The patch of target that this binder covered had two parts: a run of strand residues, several of them hydrophobic, and beside it the end of a helix leading into a loop with a lysine. The target was a 3-hydroxyacyl-ACP dehydratase from an unclassified Sulfurovum, possibly just one domain of it, and the binder was a 114-residue nanobody. Every structure and every change in binding described here was predicted by computation, not measured.

Target sequence: MKHLTKGLYTVRVIDESSWEVRLTDETHPIFKAHFESNPLLPAFLQIDILGELLGKNLQKISRSKFKLPILPNDLVLYRVVKKVDSDYSVKIFKDGKVASEIKVVYA

Starting nanobody: QVQLVESGGGLVQAGGSLRLSCAASGSSLSLYNTGWYRQAPGKQRELVAAILTNGLTGYADSVKGRFTLSRDNAKNTVYLQMNSLKPEDTAVYYCNVKGRDDYWGQGTQVTVSS

This is the structural model for those sequences.
């Protein structure tokens, strides 16, 4: 997991529950390998990055909805809301619009 | 369970530097995302710097370029190097780890005089 995200993104702190994530360029192996002429960030890596931001291991994905593609060089905002116990609700924004909605249980 | 002890705070003139330390016991810091927070009187506590388990560091805009966070796994310690200090950096600084439970240090006072 962590090897797939190596070099894939950098982070900026917004607040304790929000991070700005900058995706690397299209030369990264993930972008070169996953799509022929239209590279995008796979859903499972969006979730892997989330786990790294939270410092937690994924136990379960209870719901996910992917509305806009996340591309090389994109700047996105991860906004996280802790629900009860280990339940988290996450929205990932691109240009002010929701690109992904993810509900997960972490350990 | 993790215990955290901050040190290195003090009084410094604007433009000066301080290095804060957060020494951990009870578990390895390499297993946790670690953050430095600060709270000035009458203000909300804010996260200013974080280091992820994968080694990535992130900074709030207010400190980016002036503060550098590092981790020494052998000493189980996280450092916050604060350069070009400004009076608005005056606050109590806390280190924090996010595990199953949140762990906080007692805080160390940083006072920057003009």
């Amino acid at each position: 997991m962590k090897h797939l995200t190596k070099g894939l993104y950098t982070v900026r702190v917004i607040d304790e529950s929000s991070w700005e994530v900058r995706l690397t360029d299209e030369t990264h192996p993930i972008f070169k390998a996953h799509f022929e002429s239209n590279p995008l960030l796979p859903a499972f890596l969006q979730i892997d990055i989330l786990g790294e931001l939270l410092g937690k291991n994924l136990q379960k994905i209870s719901r996910s909805k992917f509305k806009l593609p996340i591309l090389p060089n994109d700047l996105v905002l991860y906004r996280v809301v802790k629900k009860v116990d280990s339940d988290y609700s996450v929205k990932i924004f691109k240009d002010g619009k929701v690109a992904s909605e993810i509900k997960v249980v972490y350990a | 369970q993790v215990q955290l002890v901050e040190s290195g705070g003090g009084l410094v003139q604007a433009g000066g530097s301080l290095r804060l330390s957060c020494a951990a016991s009870g578990s390895s810091l390499s297993l946790y995302n670690t953050g430095w927070y600060r709270q000035a009187p009458g203000k909300q506590r804010e996260l200013v710097a974080a280091i992820l388990t994968n080694g990535l560091t992130g900074y709030a805009d207010s400190v980016k370029g002036r503060f550098t966070l590092s981790r020494d796994n052998a000493k189980n310690t996280v450092y916050l190097q604060m350069n070009s200090l400004k009076p608005e950096d005056t606050a109590v600084y806390y280190c924090n780890v996010k595990g199953r439970d949140d762990y906080w240090g007692q805080g160390t006072q940083v006072t920057v005089s003009s």

Residues are numbered sequentially along each chain, not by an antibody scheme. On the target, the strands presented Y9, V11, R12, V13 and W19, the helix supplied E52, L53 and L54, and loops held E16, G55 and K56. The nanobody reached them with all three CDR loops and part of its framework, where Y37 and L47 rested against the target's E16 and D61 formed a salt bridge with its R12. Each mutant was built on the incumbent, the best design so far, and compared with it. All mutations were in the nanobody.

The first mutant combined L56V and T57I in CDR2. L56 had rested against the target's Y9, while T57 only grazed its V11. The pair was predicted to improve binding, and this mutant became the incumbent. V56 kept the contact with Y9 and also reached V11, whereas I57 remained peripheral. A compact, branched valine may have fitted the strand surface better, though both new residues also favor an extended backbone and either could have contributed.

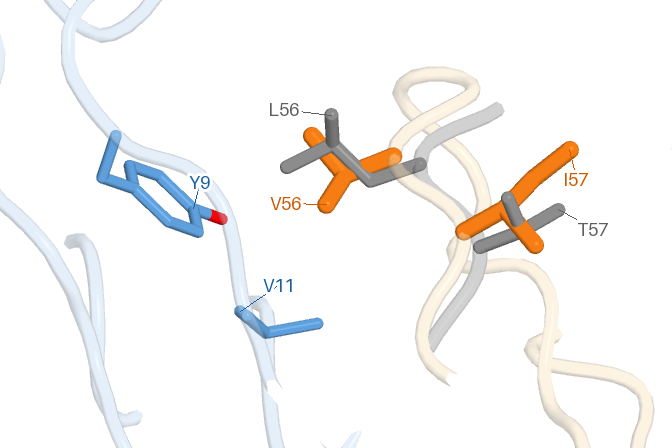
L56V and T57I near the target's Y9 and V11, with old side chains in gray, new ones in orange and target residues in blue. These views use one predicted model apiece and draw its polar contacts as dashes; only those that persist from model to model count as bonds in the text.

Next came N33D in CDR1 and G99E in CDR3. N33 had hydrogen-bonded to the backbone of the target's E52 and L53, and the backbone of G99 to its K56. Together they were predicted to impair binding severely, and the mutant could not be placed reliably on the target. A helix ends in exposed carbonyl oxygens, to which asparagine can donate hydrogen bonds and charged aspartate cannot. Giving the flexible glycine a side chain may have added to the cost.

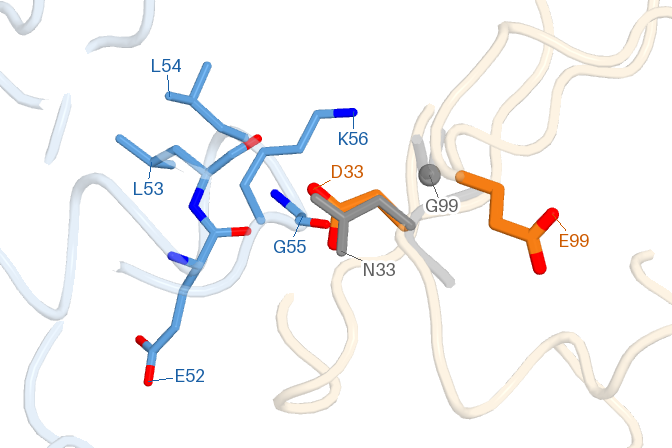
N33D and G99E laid onto the incumbent's pose, with the target's E52 through K56.

L52I was then paired with R100D. The nanobody's L52, in CDR2, had sat against the target's L53, and R100, in CDR3, had brushed its K56. This was computed to be strongly unfavorable, with no dependable pose. Isoleucine branches closer to the backbone than leucine and might have fitted poorly, but the charge reversal at 100 could not be ruled out.

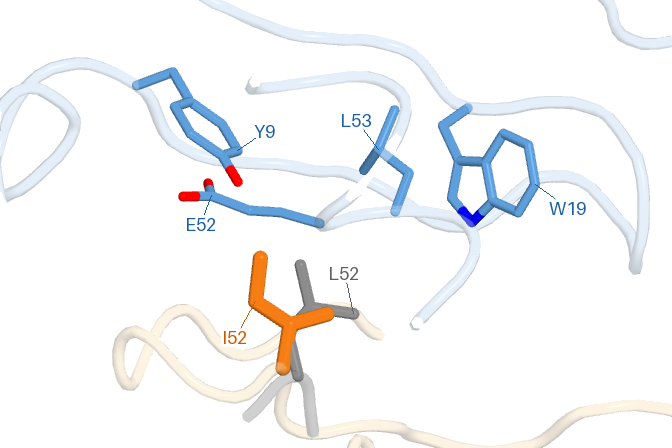
L52I beside the target's Y9, W19, E52 and L53.

Another mutant joined L52I to Y59V, changing the leucine that met the target's L53 and a CDR2 tyrosine that made a backbone-to-backbone hydrogen bond with its V13. The combination was expected to hurt a great deal, and its position on the target was uncertain. The repeat cast suspicion on L52I, although the tyrosine ring may also have helped hold its own backbone in place.

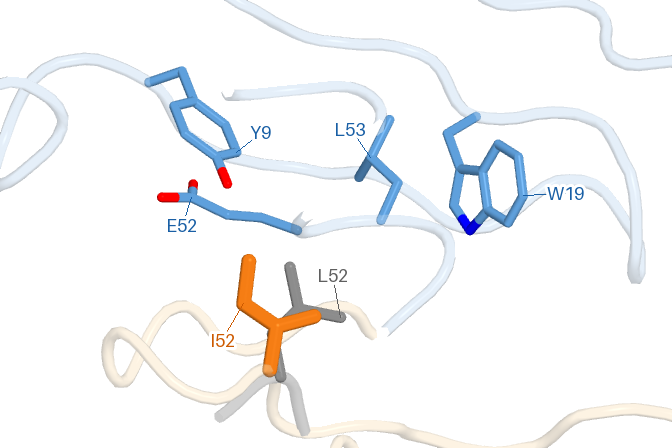
L52I with the target's Y9, W19, E52 and L53 around it.

V56A and Y59F each trimmed a side chain. V56 had covered the target's Y9 and V11, and Y59 had paired with the backbone of its V13. The predicted damage was large. A56 lost Y9 and only skimmed V11, while F59 lay loosely by R12 and V13 without the backbone bond. Alanine was probably too small for its place. Removing a hydroxyl does not directly break a backbone bond, so the segment may have shifted in response to either mutation.

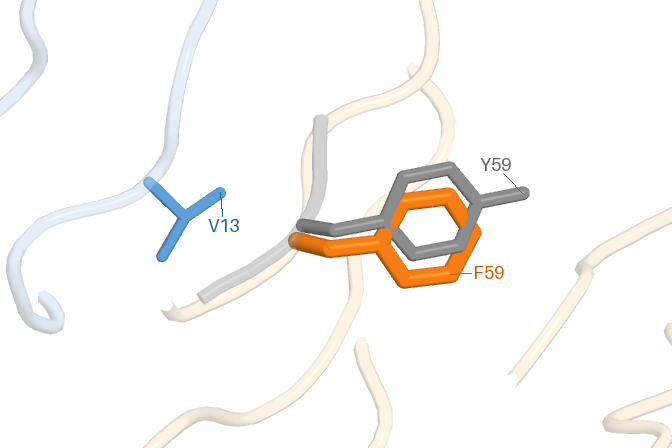
Y59F next to the target's V13.

With L52Y and Y59R, an aromatic ring replaced the leucine against the target's L53, and a positive charge replaced the tyrosine bonded to its V13. Binding was predicted to suffer badly, and no trustworthy pose emerged. The ring may have crowded the helix, and the arginine may have been unwelcome near the target's R12.

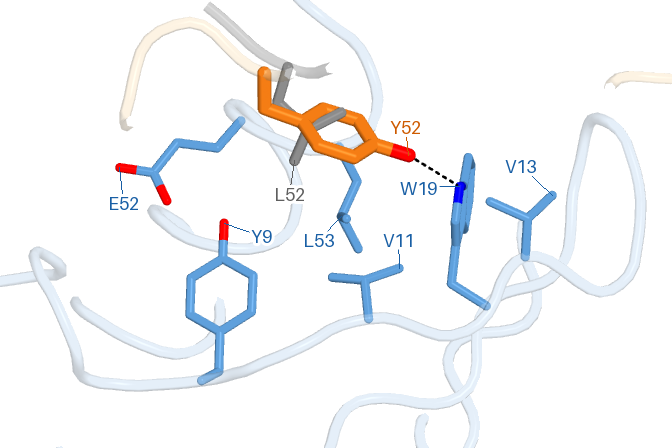
L52Y among the target's Y9, V11, V13, W19, E52 and L53.

G99K and R100S altered CDR3, where G99 had bonded through its backbone to the target's K56 and R100 had touched that lysine lightly. They were computed to be highly unfavorable. Both contacts survived, so the contacts did not explain the result. Possibly the loop relied on glycine's flexibility, which would also fit the earlier G99E mutant.

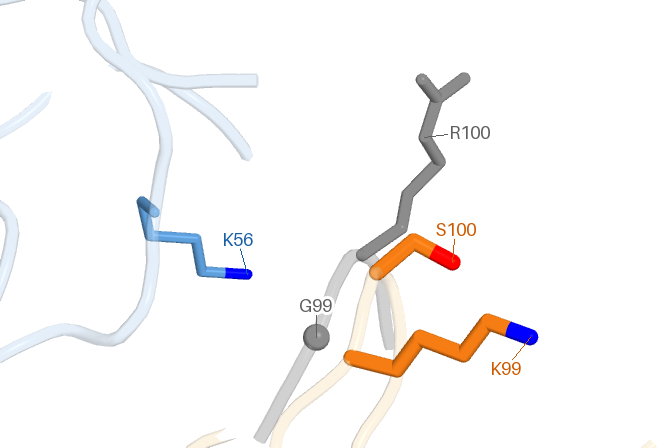
G99K and R100S beside the target's K56.

N33M and N54I exchanged polar side chains for hydrophobic ones. N33 had bonded to the backbone at the end of the target's helix, and N54, in CDR2, to the target's Y9 and E52. The exchange was expected to hurt heavily, and it left the binding pose unresolved. Neither new side chain could replace those hydrogen bonds, so polar target groups would probably have been covered without partners.

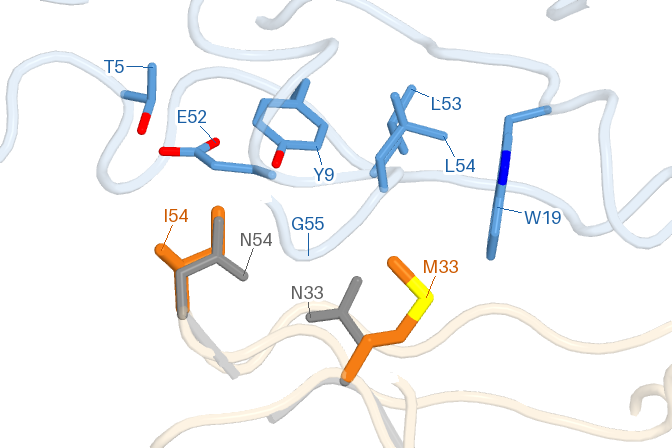
N54I and N33M laid onto the incumbent's pose, with the target's T5, Y9, W19 and E52 through G55.

The following mutant carried T34V and A50M. T34, in CDR1, had no consistent contact with the target, and A50, in CDR2, had touched its W19. These mutations were predicted to be advantageous, and the mutant took over as the incumbent. M50 lay against both V13 and W19, and the nanobody's L52 gained contacts with the target's Y9 and E52. The long, flexible methionine plausibly filled hydrophobic space that alanine had left open. V34 stayed out of the interface, though it could have helped from within the nanobody.

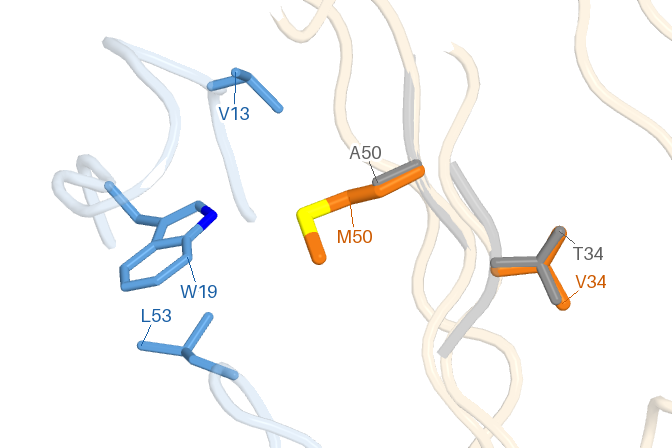
A50M and T34V, with the target's V13, W19 and L53.

N33W and L52R brought in bigger side chains. In the new incumbent, N33 had kept its bonds to the helix backbone and also touched the target's G55, while L52 nestled among the target's Y9, E52 and L53. The pair was predicted to be very damaging and gave no reliable pose. Tryptophan was unlikely to reproduce asparagine's bonding geometry, and arginine would have put a charge in a largely hydrophobic spot.

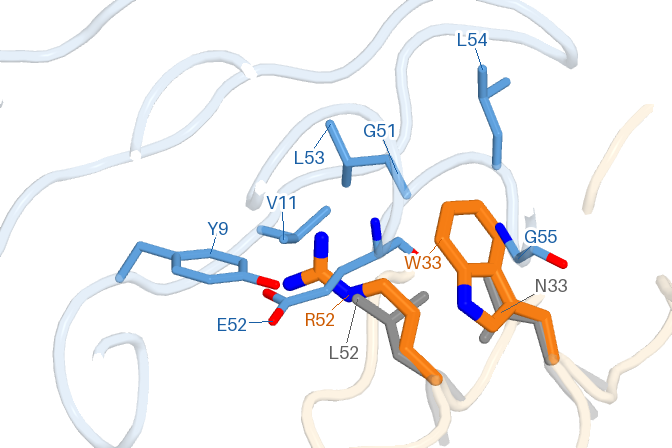
N33W and L52R laid onto the incumbent's pose, with the target's Y9, V11 and G51 through G55.

N33Q lengthened the side chain bonded to the target's E52 and L53 backbone, and G58M added bulk to a CDR2 position that had lightly met its V11 and V13. The result was computed to be sharply unfavorable, with the mutant's placement in doubt. Glutamine's amide may have overshot the helix end, or methionine may have found no room against the strand.

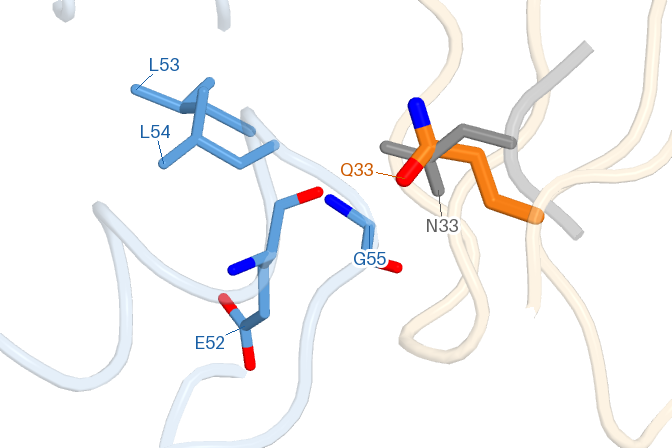
N33Q near the target's E52, L53, L54 and G55.

T53R was tried alongside R100D. The nanobody's T53, in CDR2, had made no lasting contact, and R100 had grazed the target's K56 and A107. The two were predicted to be tolerated, leaving binding about the same, and the incumbent stayed. R53 lay against the target's G55 and hydrogen-bonded to N57 and to the backbone of G55 and K56. Meanwhile, D100 made no persistent contact, and the nanobody's D102 lost its salt bridge to K56, so gains and losses may have cancelled. That R100D could be accommodated here pointed further toward L52I as the trouble in their earlier pairing.

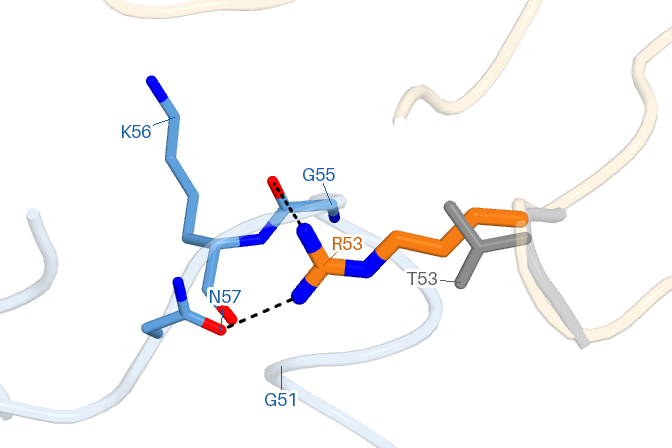
T53R with the target's G51, G55, K56 and N57.

L52E and Y59S made two CDR2 positions more polar: the leucine among the target's Y9, E52 and L53, and the tyrosine paired with its V13. A steep loss of binding was predicted, and no convincing pose was found. The glutamate would have been partly buried next to the target's own E52, likely at a high cost, while serine removed most of the bulk at 59.

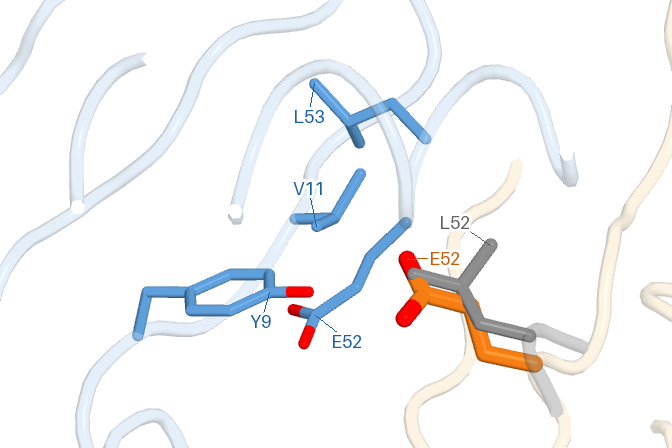
L52E laid onto the incumbent's pose, with the target's Y9, V11, E52 and L53.

In the L52P and G58D mutant, the same leucine was changed along with the glycine that skirted the target's V11 and V13. This was expected to hurt greatly, and the complex could not be modelled with confidence. Proline may have distorted CDR2 while giving up leucine's reach, and aspartate would have faced hydrophobic valines.

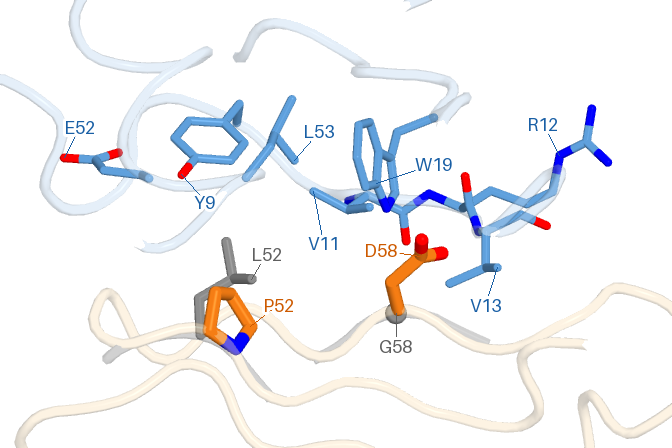
L52P and G58D laid onto the incumbent's pose, with the target's Y9, V11, R12, V13, W19, E52 and L53.

L52F was combined with K98R. L52 had lain against the target's Y9, E52 and L53, and K98, in CDR3, had just reached its L54 and G55. The mutant was predicted to impair binding. F52 kept L53 and met V11 in place of Y9 and E52, and R98 formed a salt bridge with the target's E16. However, M50 lost V13 and W19, and L47 lost E16. The larger ring or the new salt bridge may have shifted the nanobody off its hydrophobic seat.

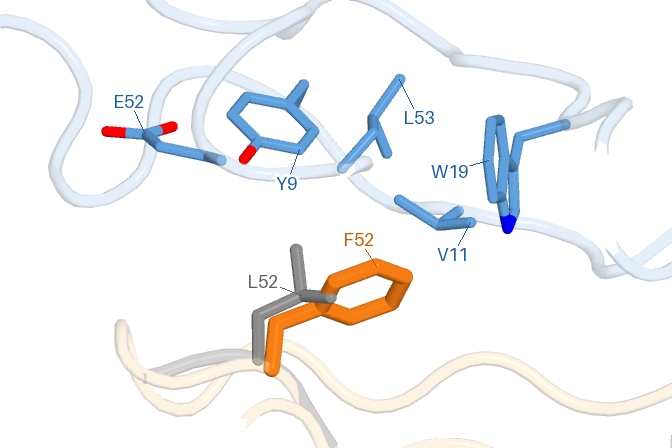
L52F among the target's Y9, V11, W19, E52 and L53.

N54R and K98S changed the asparagine bonded to the target's Y9 and E52 and the lysine lying loosely by its L54 and G55. They were computed to be unfavorable. R54 lay against E52, formed a salt bridge with it and hydrogen-bonded to the target's H3, but gave up the bond to Y9. S98 remained marginal. As with N54I, the result suggested that a short polar side chain suited position 54, though losing the lysine may also have mattered.

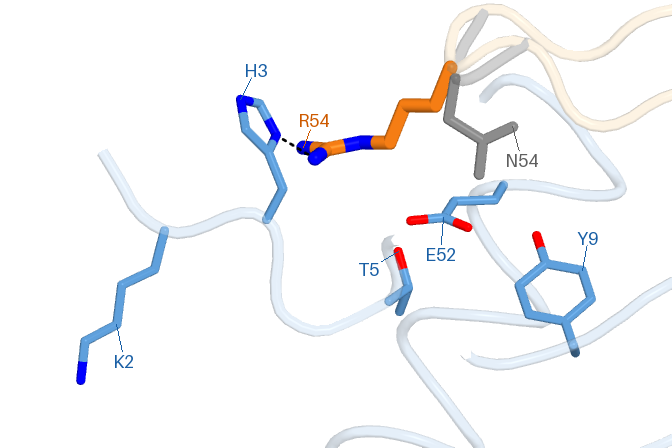
N54R with the target's K2, H3, T5, Y9 and E52.

The best design overall carried T34V, A50M, L56V and T57I. It was predicted to bind far better than the starting nanobody, and its interface was modelled with confidence.

Final nanobody: QVQLVESGGGLVQAGGSLRLSCAASGSSLSLYNVGWYRQAPGKQRELVAMILTNGVIGYADSVKGRFTLSRDNAKNTVYLQMNSLKPEDTAVYYCNVKGRDDYWGQGTQVTVSS

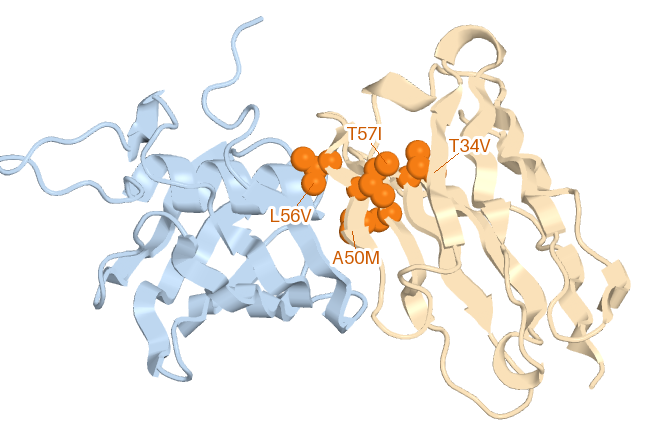
The final complex, with the target in pale blue, the binder in pale orange and side chains that differ from the start as orange spheres.

Because mutations came in pairs, the preferences at single positions remain inferences. The predictions favored a hydrophobic center of well-fitted, aliphatic binder side chains: M50 on the target's V13 and W19, V56 on Y9 and V11, and L52 between Y9 and the helix. They favored short amides alongside, with the binder's N33 bonding to the helix end and N54 to Y9 and E52. Tyrosine at 59 and glycine at 99 were preferred where the binder's backbone bonded to the target's V13 and K56. Around this center, the binder's Y37 and L47 rested on the target, and salt bridges joined its R45, D61 and D102 to the target's E16, R12 and K56, respectively, though none of these binder residues was varied.

The predictions argued against replacing the binder's L52, even with another hydrophobic residue, as well as against changing either asparagine, shrinking V56, replacing Y59 or adding side chains at G58 and G99. They also gave no reason to chase new salt bridges at the expense of existing contacts. What they favored was closer hydrophobic coverage of the target's strands, with the surrounding hydrogen bonds left intact.